Researcher: The target is immunity protein 35 of a polymorphic toxin system from Actinomycetes: MNIQELSALLQSKGVPADAYSIGSDSNESYCLLLEQGSWHVYYSERGNRNEERVYTSEADACQALLDMLLRDRTVQSYMRDN

The starting binder is an antibody Fv: VH: DVQLQESGPSLVKPSQTLSLTCSVTGDSITSGPWSWIRKFPGNRLEYMGYVGRTGHIAYNPSLKSRISITRDTSKNQYYLDLNSVTTEDTATYYCANESDGYWGQGTLVTVSA VL: DIVLTQSPATLSVTPGNSVSLSCRASQSVSNYLHWYQQKSHESPRLLIKAASTLESGIPSRFSGSGSGTDFTLSINSVETEDFGMYFCQQDVNELVTFGGGTKLEIK

Backbone model:
Amino acid sequence: MNIQELSALLQSKGVPADAYSIGSDSNESYCLLLEQGSWHVYYSERGNRNEERVYTSEADACQALLDMLLRDRTVQSYMRDN
Amino acid sequence: DVQLQESGPSLVKPSQTLSLTCSVTGDSITSGPWSWIRKFPGNRLEYMGYVGRTGHIAYNPSLKSRISITRDTSKNQYYLDLNSVTTEDTATYYCANESDGYWGQGTLVTVSA
Amino acid sequence: DIVLTQSPATLSVTPGNSVSLSCRASQSVSNYLHWYQQKSHESPRLLIKAASTLESGIPSRFSGSGSGTDFTLSINSVETEDFGMYFCQQDVNELVTFGGGTKLEIK
Repeated sequence: MNIQELSALLQSKGVPADAYSIGSDSNESYCLLLEQGSWHVYYSERGNRNEERVYTSEADACQALLDMLLRDRTVQSYMRDN
Repeated sequence: DVQLQESGPSLVKPSQTLSLTCSVTGDSITSGPWSWIRKFPGNRLEYMGYVGRTGHIAYNPSLKSRISITRDTSKNQYYLDLNSVTTEDTATYYCANESDGYWGQGTLVTVSA
Repeated sequence: DIVLTQSPATLSVTPGNSVSLSCRASQSVSNYLHWYQQKSHESPRLLIKAASTLESGIPSRFSGSGSGTDFTLSINSVETEDFGMYFCQQDVNELVTFGGGTKLEIK
């Protein structure tokens, strides 16, 4: 799974667009960034990268972002109500 | 509906610890930054600190030696402890997820001998 | 710490007139600048998020502008329910700060 496929999957599952950011940092979002050949996945909050994980594979990073979003209780609540 | 409610003593003696509880309903305490903010006489607001979505904690540097913020996810509550209080700590204390626009009603705490 | 300086400290206005409130940051906060209203005996109310985004349920006479270090809250045609305190807040980093406030009062 690549970034384009991940974006389409998140939209199809009803994940709020403001819950994640692919390609850039966004406050109060799960972020996926490519930096110096490594894929970084983390929760951005007030300038901090929380629970950051680093992958060499785009596919592993995409799966990690998807898993984080689907386990998030706020995201789950939104998807259930909408 | 997200609702926050502060609870704790309204009067604390100097040198004691001020302890407050924020009870949250309608959202999980793991959903974002949950803050303690106080308003002094004269309408000045001071940000005290927060516990973040992942459990990260940050404090106002001027309070860092005396403040503790903790949470209990099973009770959906978070807490403020402020040690060694003085009369200058007399204020209305708010719990808040202010970035989403949610505030408790505030509780006045008076520090007096 | 990032210091937020609000001016004026007090602003007297006749209902129906428009006003602008200033918030200046001691260093750039990008657009991580938020505006709150607090009326007597009430909790603060979020008006504007991220410099310019009007919160749901807030009247359209409120607007925010600016980025970096200079920010403005504008109230077009002030109504009697608008009197009270106005605070800016920055959360560009974890050392969150508030401005000193502007009191909006009836002239």

Where do they meet?

Modeller: All structures and binding outcomes here are computed, not measured. Numbering is sequential along each chain; binder residues carry VH or VL, and unprefixed residues are the target's. The site centres on R46, which forms salt bridges with VH E98 and VL D91, hydrogen bonds with VH Y47 and VL E94, and rests against VH P33, VH Y50 and VL V96. CDR-H2 also reaches Y43, E45, N48, N50, E51 and D72, while CDR-H3 faces E28.

Researcher: Each mutant is built on and compared with the incumbent, the best design so far. What does VH I29V/H56Y do?

Modeller: VH I29 in CDR-H1 has no stable contact; VH H56 in CDR-H2 hydrogen bonds to N48. The pair is computed to be strongly favorable and becomes the incumbent. The valine stays off the target and the tyrosine lies against N50. VH T54 loses its hydrogen bond to N50, and VL D91 no longer sits near the like-charged E28. The broader ring may cover N50 better, though neither mutation is isolated.

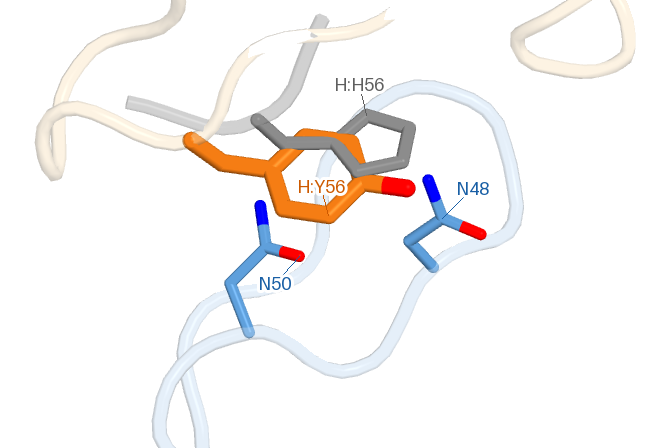
VH H56Y is shown with N48 and N50, with the old side chain gray, the new one orange and target residues blue. These views use one predicted model apiece and draw its polar contacts as dashes; the description keeps to bonds found in a majority of the models.

Researcher: And VH E98D?

Modeller: This CDR-H3 glutamate pairs with R46. Shortening it is computed to be favorable, so the mutation is kept. Aspartate retains the salt bridge, and VH S99 regains its starting hydrogen bond to E28. A shorter, less flexible acid may seat the loop better.

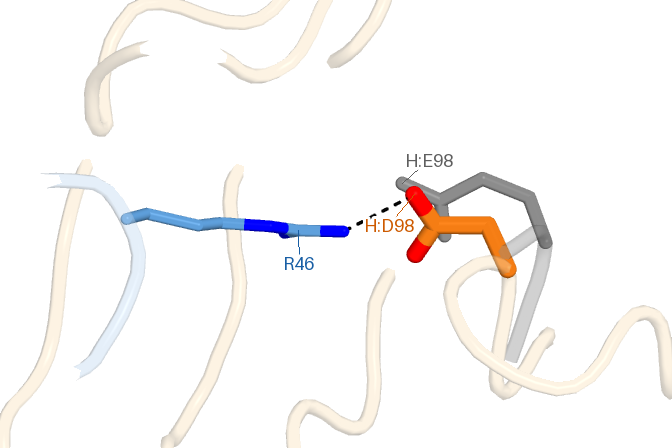
VH E98D is shown beside R46.

Researcher: What about VH Y50S/VL V92N?

Modeller: VH Y50 leans on R46, while VL V92 grazes R46 and G47. The mutant is computed to be unfavorable and is dropped. It adopts a different pose, with hydrogen bonds from the serine to R73 and, through backbone, between the asparagine and R71. Losing the ring beside R46 may permit that shift.

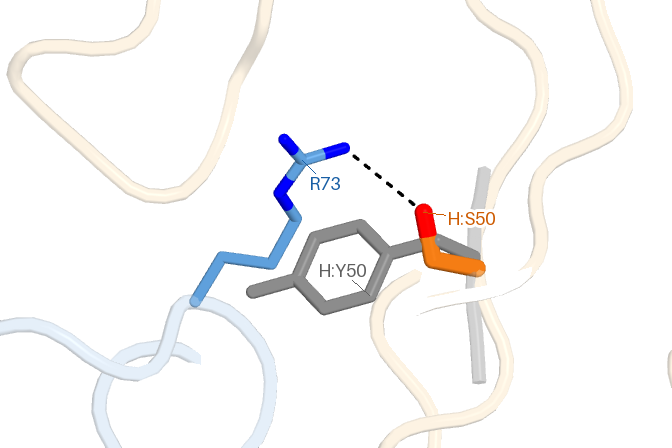
VH Y50S appears with R73, with the old binder laid onto the new pose.

Researcher: How does VH Y50V/T54I/D98Y fare?

Modeller: VH Y50 and VH D98 hold R46; VH T54 touches Y43, N50 and E51. The combination is computed to be strongly unfavorable, and the incumbent stays. No reliable pose emerges, plausibly because R46 loses both a ring and a countercharge.

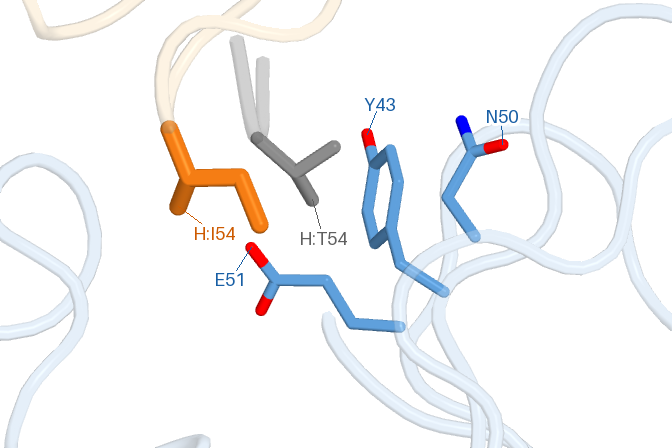
VH T54I is overlaid on the incumbent's pose near Y43, N50 and E51.

Researcher: And VL E55L?

Modeller: This CDR-L2 glutamate makes no lasting contact. Its replacement is computed to be about neutral and is not kept. Leucine also stays clear of the target, which probably explains the indifference.

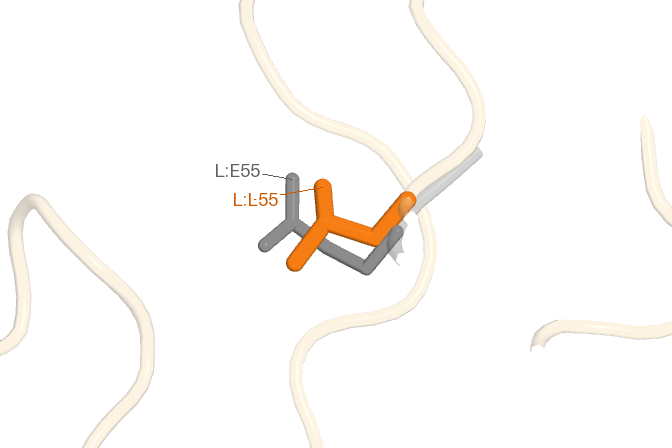
VL E55L is shown with no target residue near enough to draw.

Researcher: What happens with VH T54S/S99I/VL N93L?

Modeller: VH T54 meets Y43, N50 and E51, VH S99 hydrogen bonds to E28, and VL N93 brushes R46. Computed to be strongly unfavorable, the mutant is discarded. Its placement is uncertain. Losing threonine's methyl or serine's hydroxyl could matter, but the effects cannot be separated.

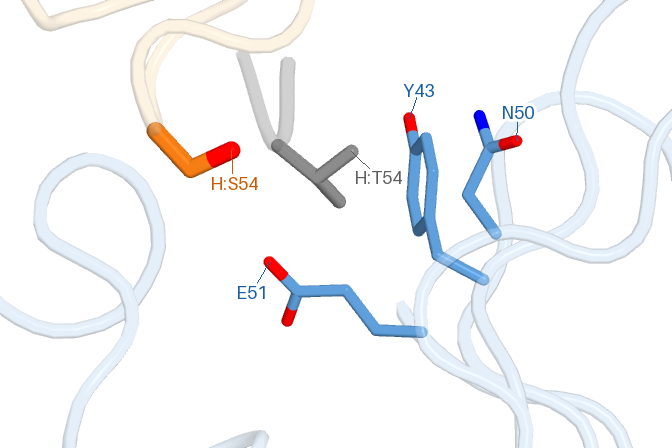
VH T54S is overlaid on the incumbent's pose beside Y43, N50 and E51.

Researcher: And VH P33Y/D98W/VL V96Q?

Modeller: All three original residues contact R46. Replacing them is computed to be strongly unfavorable, leaving the incumbent in place. There is no dependable complex to inspect, but two large rings might crowd the arginine while removing an acidic partner.

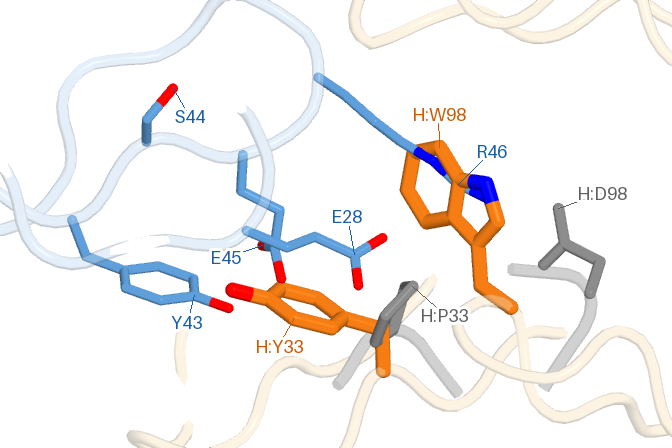
VH P33Y/D98W is laid onto the incumbent's pose with E28, Y43, S44, E45 and R46.

Researcher: What does VL Y32F do?

Modeller: This CDR-L1 tyrosine rests against N27. Removing its hydroxyl is computed to be unfavorable, so tyrosine stays. Phenylalanine still touches N27, and the contacts do not explain the loss.

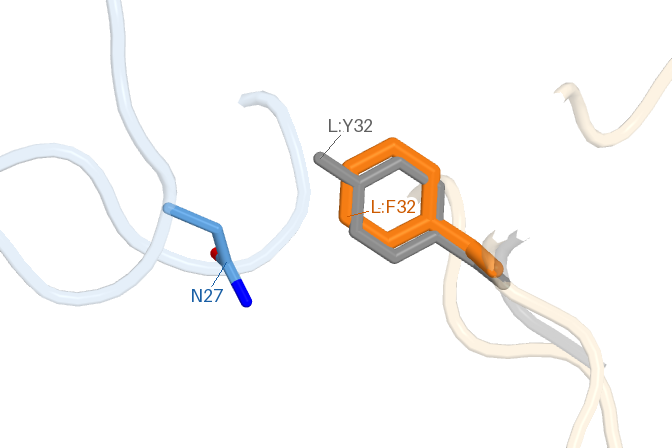
VL Y32F is shown beside N27.

Researcher: How about VH Y56H/VL N31S/L95P?

Modeller: In the incumbent, VH Y56 covers N48 and N50; neither VL residue has a steady contact. This set is computed to be strongly unfavorable and is dropped. Histidine touches only N50, and both new VL residues remain off the target. VH Y50 gains contact with E45 and VL Y32 bonds to the N27 backbone, but VL D91 again approaches E28. Reduced coverage and charge repulsion may outweigh those gains, and proline could also reshape CDR-L3.

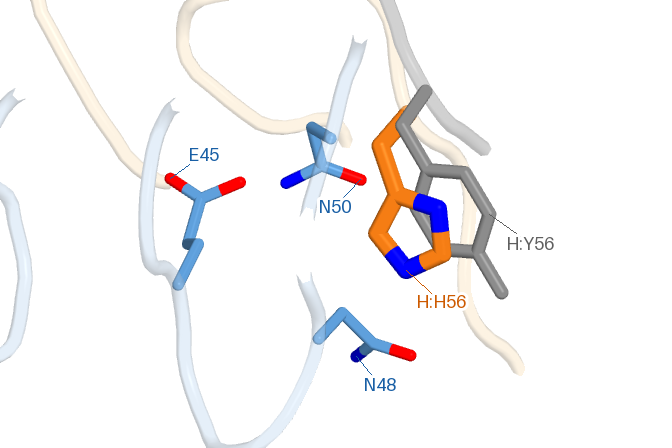
VH Y56H is shown with E45, N48 and N50.

Researcher: And VL Y32S?

Modeller: This again replaces the tyrosine against N27. The change is computed to be roughly neutral, and the incumbent stands. Serine makes no stable contact, so that packing seems dispensable. Given the phenylalanine result, a polar group may matter more here than a ring.

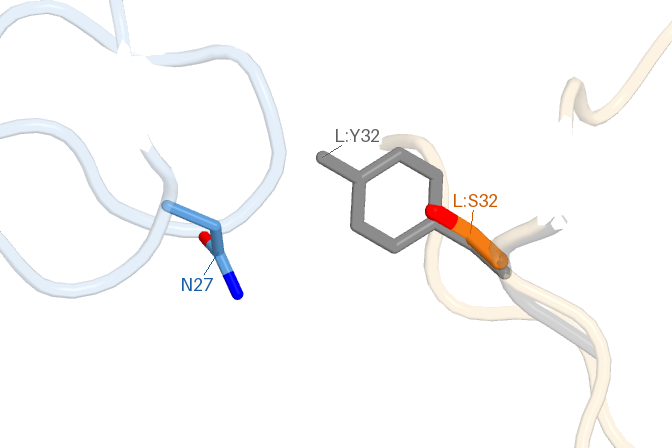
VL Y32S is shown with N27.

Researcher: What about VL L95H?

Modeller: This CDR-L3 leucine has no persistent target contact. The mutation is computed to make little difference and is set aside. Histidine finds no partner either, the likely reason.

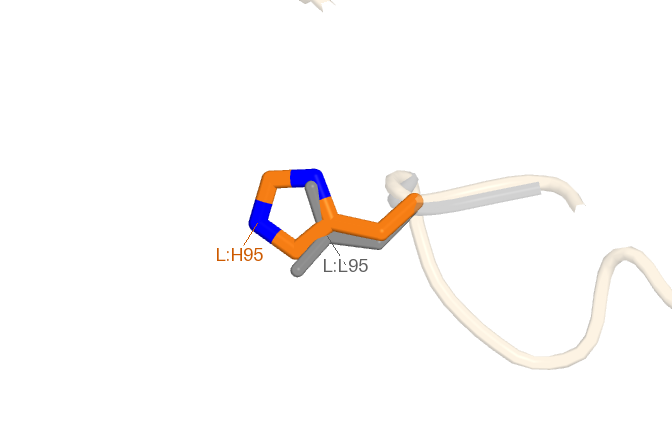
VL L95H appears with no target residue in drawing range.

Researcher: How does VH S31G/Y56Q do?

Modeller: VH S31 in CDR-H1 touches T74, and VH Y56 spans N48 and N50. The pair is computed to be strongly unfavorable and is rejected. Glutamine hydrogen bonds to N50 and VH S99 gains a bond to R46, but glycine only skims T74, and VH R53 loses contact with it. The new bonds apparently do not repay the lost packing.

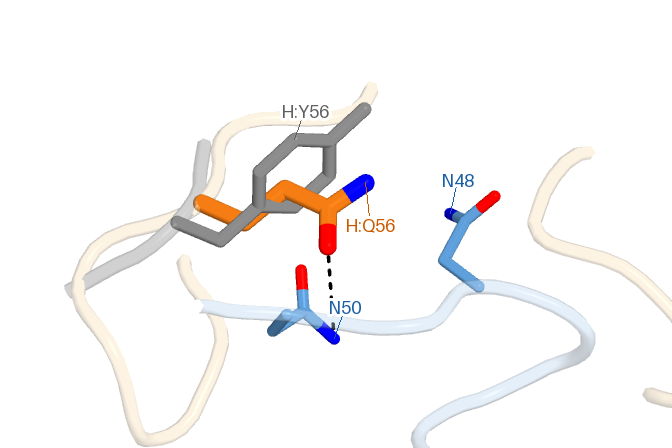
VH Y56Q is shown beside N48 and N50.

Researcher: And VH Y50W/Y56I?

Modeller: The first tyrosine flanks R46, the second N48 and N50. Exchanging both is computed to be strongly unfavorable, so both remain. The mutant cannot be placed with confidence. Tryptophan may be too bulky, and branched isoleucine may substitute poorly for a flat ring.

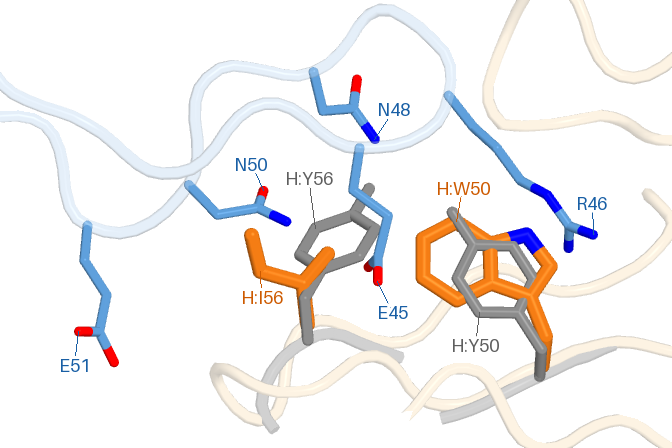
VH Y50W/Y56I is overlaid on the incumbent's pose with E45, R46, N48, N50 and E51.

Researcher: What of VH R53Y/VL N93Y?

Modeller: VH R53 forms a salt bridge with D72, lies against Y43 and T74, and has a backbone hydrogen bond with E45. VL N93 hardly reaches R46. The mutant is computed to be strongly unfavorable and goes no further. Its pose is unresolved; losing the charge opposite D72 is one plausible cause.

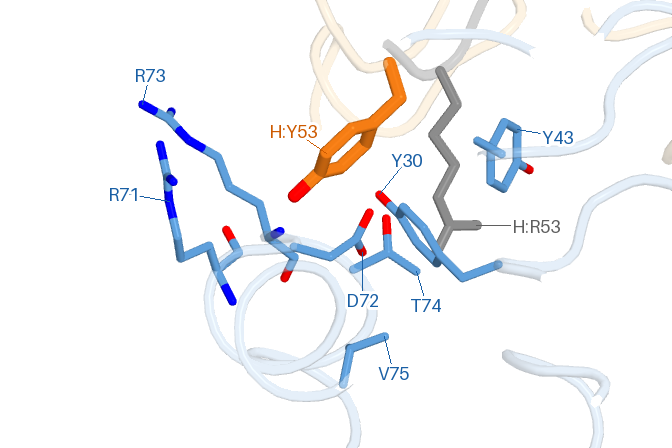
VH R53Y is laid onto the incumbent's pose near Y30, Y43 and R71 through V75.

Researcher: And VH D100K/VL Y32S/L95H?

Modeller: VH D100 sits near the like-charged E28, VL Y32 touches N27, and VL L95 has no steady partner. Together the mutations are computed to be favorable, giving a new incumbent. None of the new residues makes a stable contact. Both VL mutations are about neutral alone, which suggests relief of repulsion from E28, although VH D100K is not tested by itself.

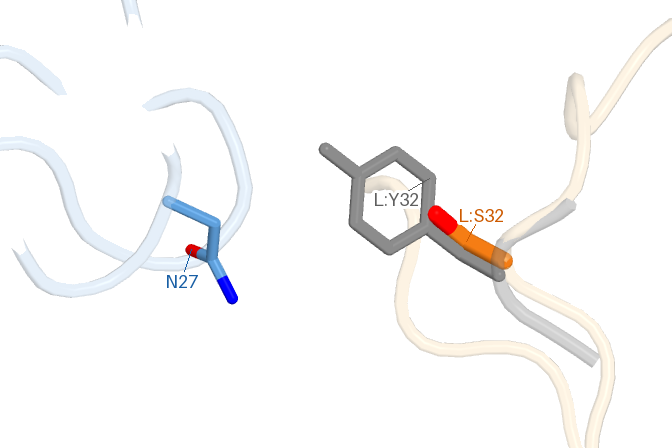
VL Y32S is drawn alongside N27.

Researcher: What does VH P33R/VL D91E/E94L do?

Modeller: VH P33 borders R46, and VL D91 both touches it and pairs with its charge. VL E94 bonds to R46 backbone to backbone, and also to N48. The result is computed to be strongly unfavorable, and the incumbent holds. No trustworthy pose appears. The added arginine may repel R46, glutamate may overreach, and leucine's side chain cannot hydrogen bond.

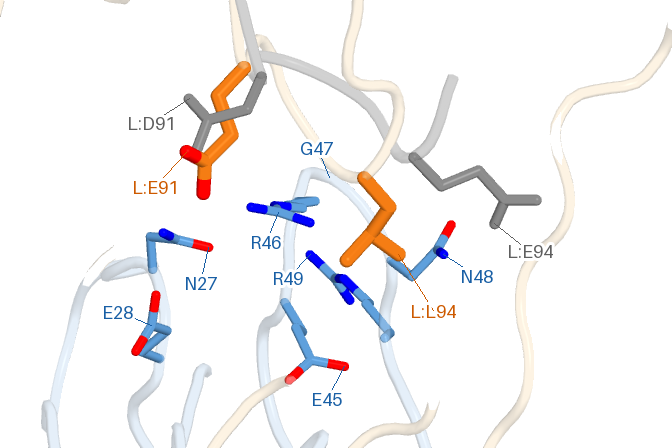
VL D91E/E94L is overlaid on the incumbent's pose with N27, E28 and E45 through R49.

Researcher: And VH G52E/S99K/VL V96A?

Modeller: VH G52 just reaches E45, VH S99 bonds to E28, and VL V96 lines R46. This mutant is computed to be strongly unfavorable and is not adopted. Without a reliable pose, causes are tentative: an acid near E45, a long lysine replacing a compact serine, or less packing around R46.

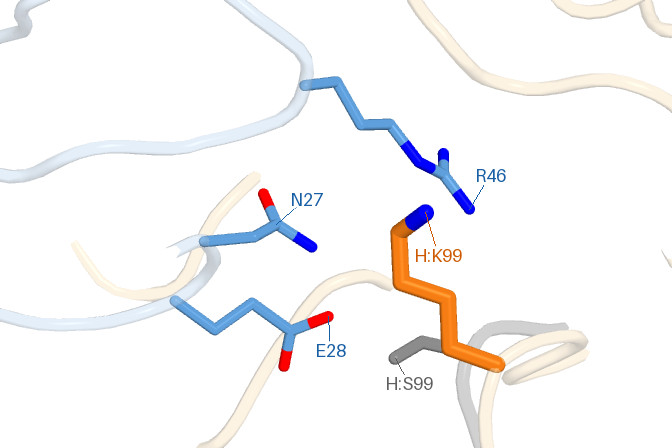
VH S99K is laid onto the incumbent's pose beside N27, E28 and R46.

Researcher: Which design is best overall?

Modeller: The one carrying VH I29V/H56Y/E98D/D100K and VL Y32S/L95H. It is computed to be strongly favorable relative to the start, with a confidently predicted interface. Its sequence is: VH: DVQLQESGPSLVKPSQTLSLTCSVTGDSVTSGPWSWIRKFPGNRLEYMGYVGRTGYIAYNPSLKSRISITRDTSKNQYYLDLNSVTTEDTATYYCANDSKGYWGQGTLVTVSA VL: DIVLTQSPATLSVTPGNSVSLSCRASQSVSNSLHWYQQKSHESPRLLIKAASTLESGIPSRFSGSGSGTDFTLSINSVETEDFGMYFCQQDVNEHVTFGGGTKLEIK

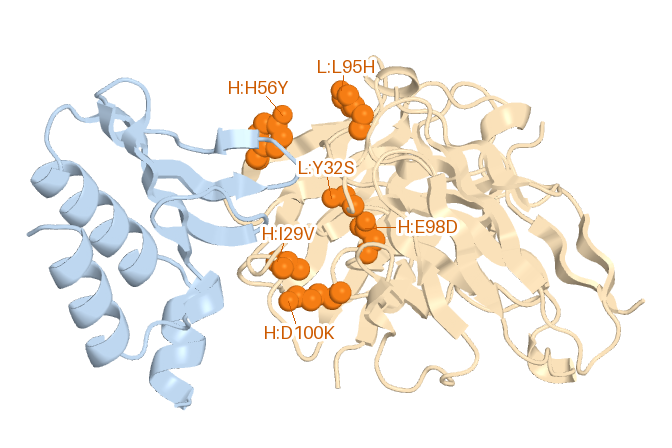
The final complex shows the target in pale blue, the binder in pale orange and side chains differing from the start as orange spheres.

Researcher: What does this target want from a binder?

Modeller: The predictions favor enclosing R46 with short acids at VH D98 and VL D91, tyrosines at VH Y47 and VH Y50, compact nonpolar residues at VH P33 and VL V96, and the backbone of VL E94. Around that core, they favor VH R53 opposite D72, VH T54 against Y43 and E51, and the ring of VH Y56 over N50. Near E28, they point to a small hydrogen-bond donor at VH S99 and probably no acid at VH position 100.

VL positions 55 and 95 tolerate leucine and histidine respectively, and VL position 32 accepts serine better than phenylalanine. The predictions argue against crowding R46, removing its acidic partners or replacing the CDR-H2 tyrosines and arginine, though those warnings rest on combined mutations.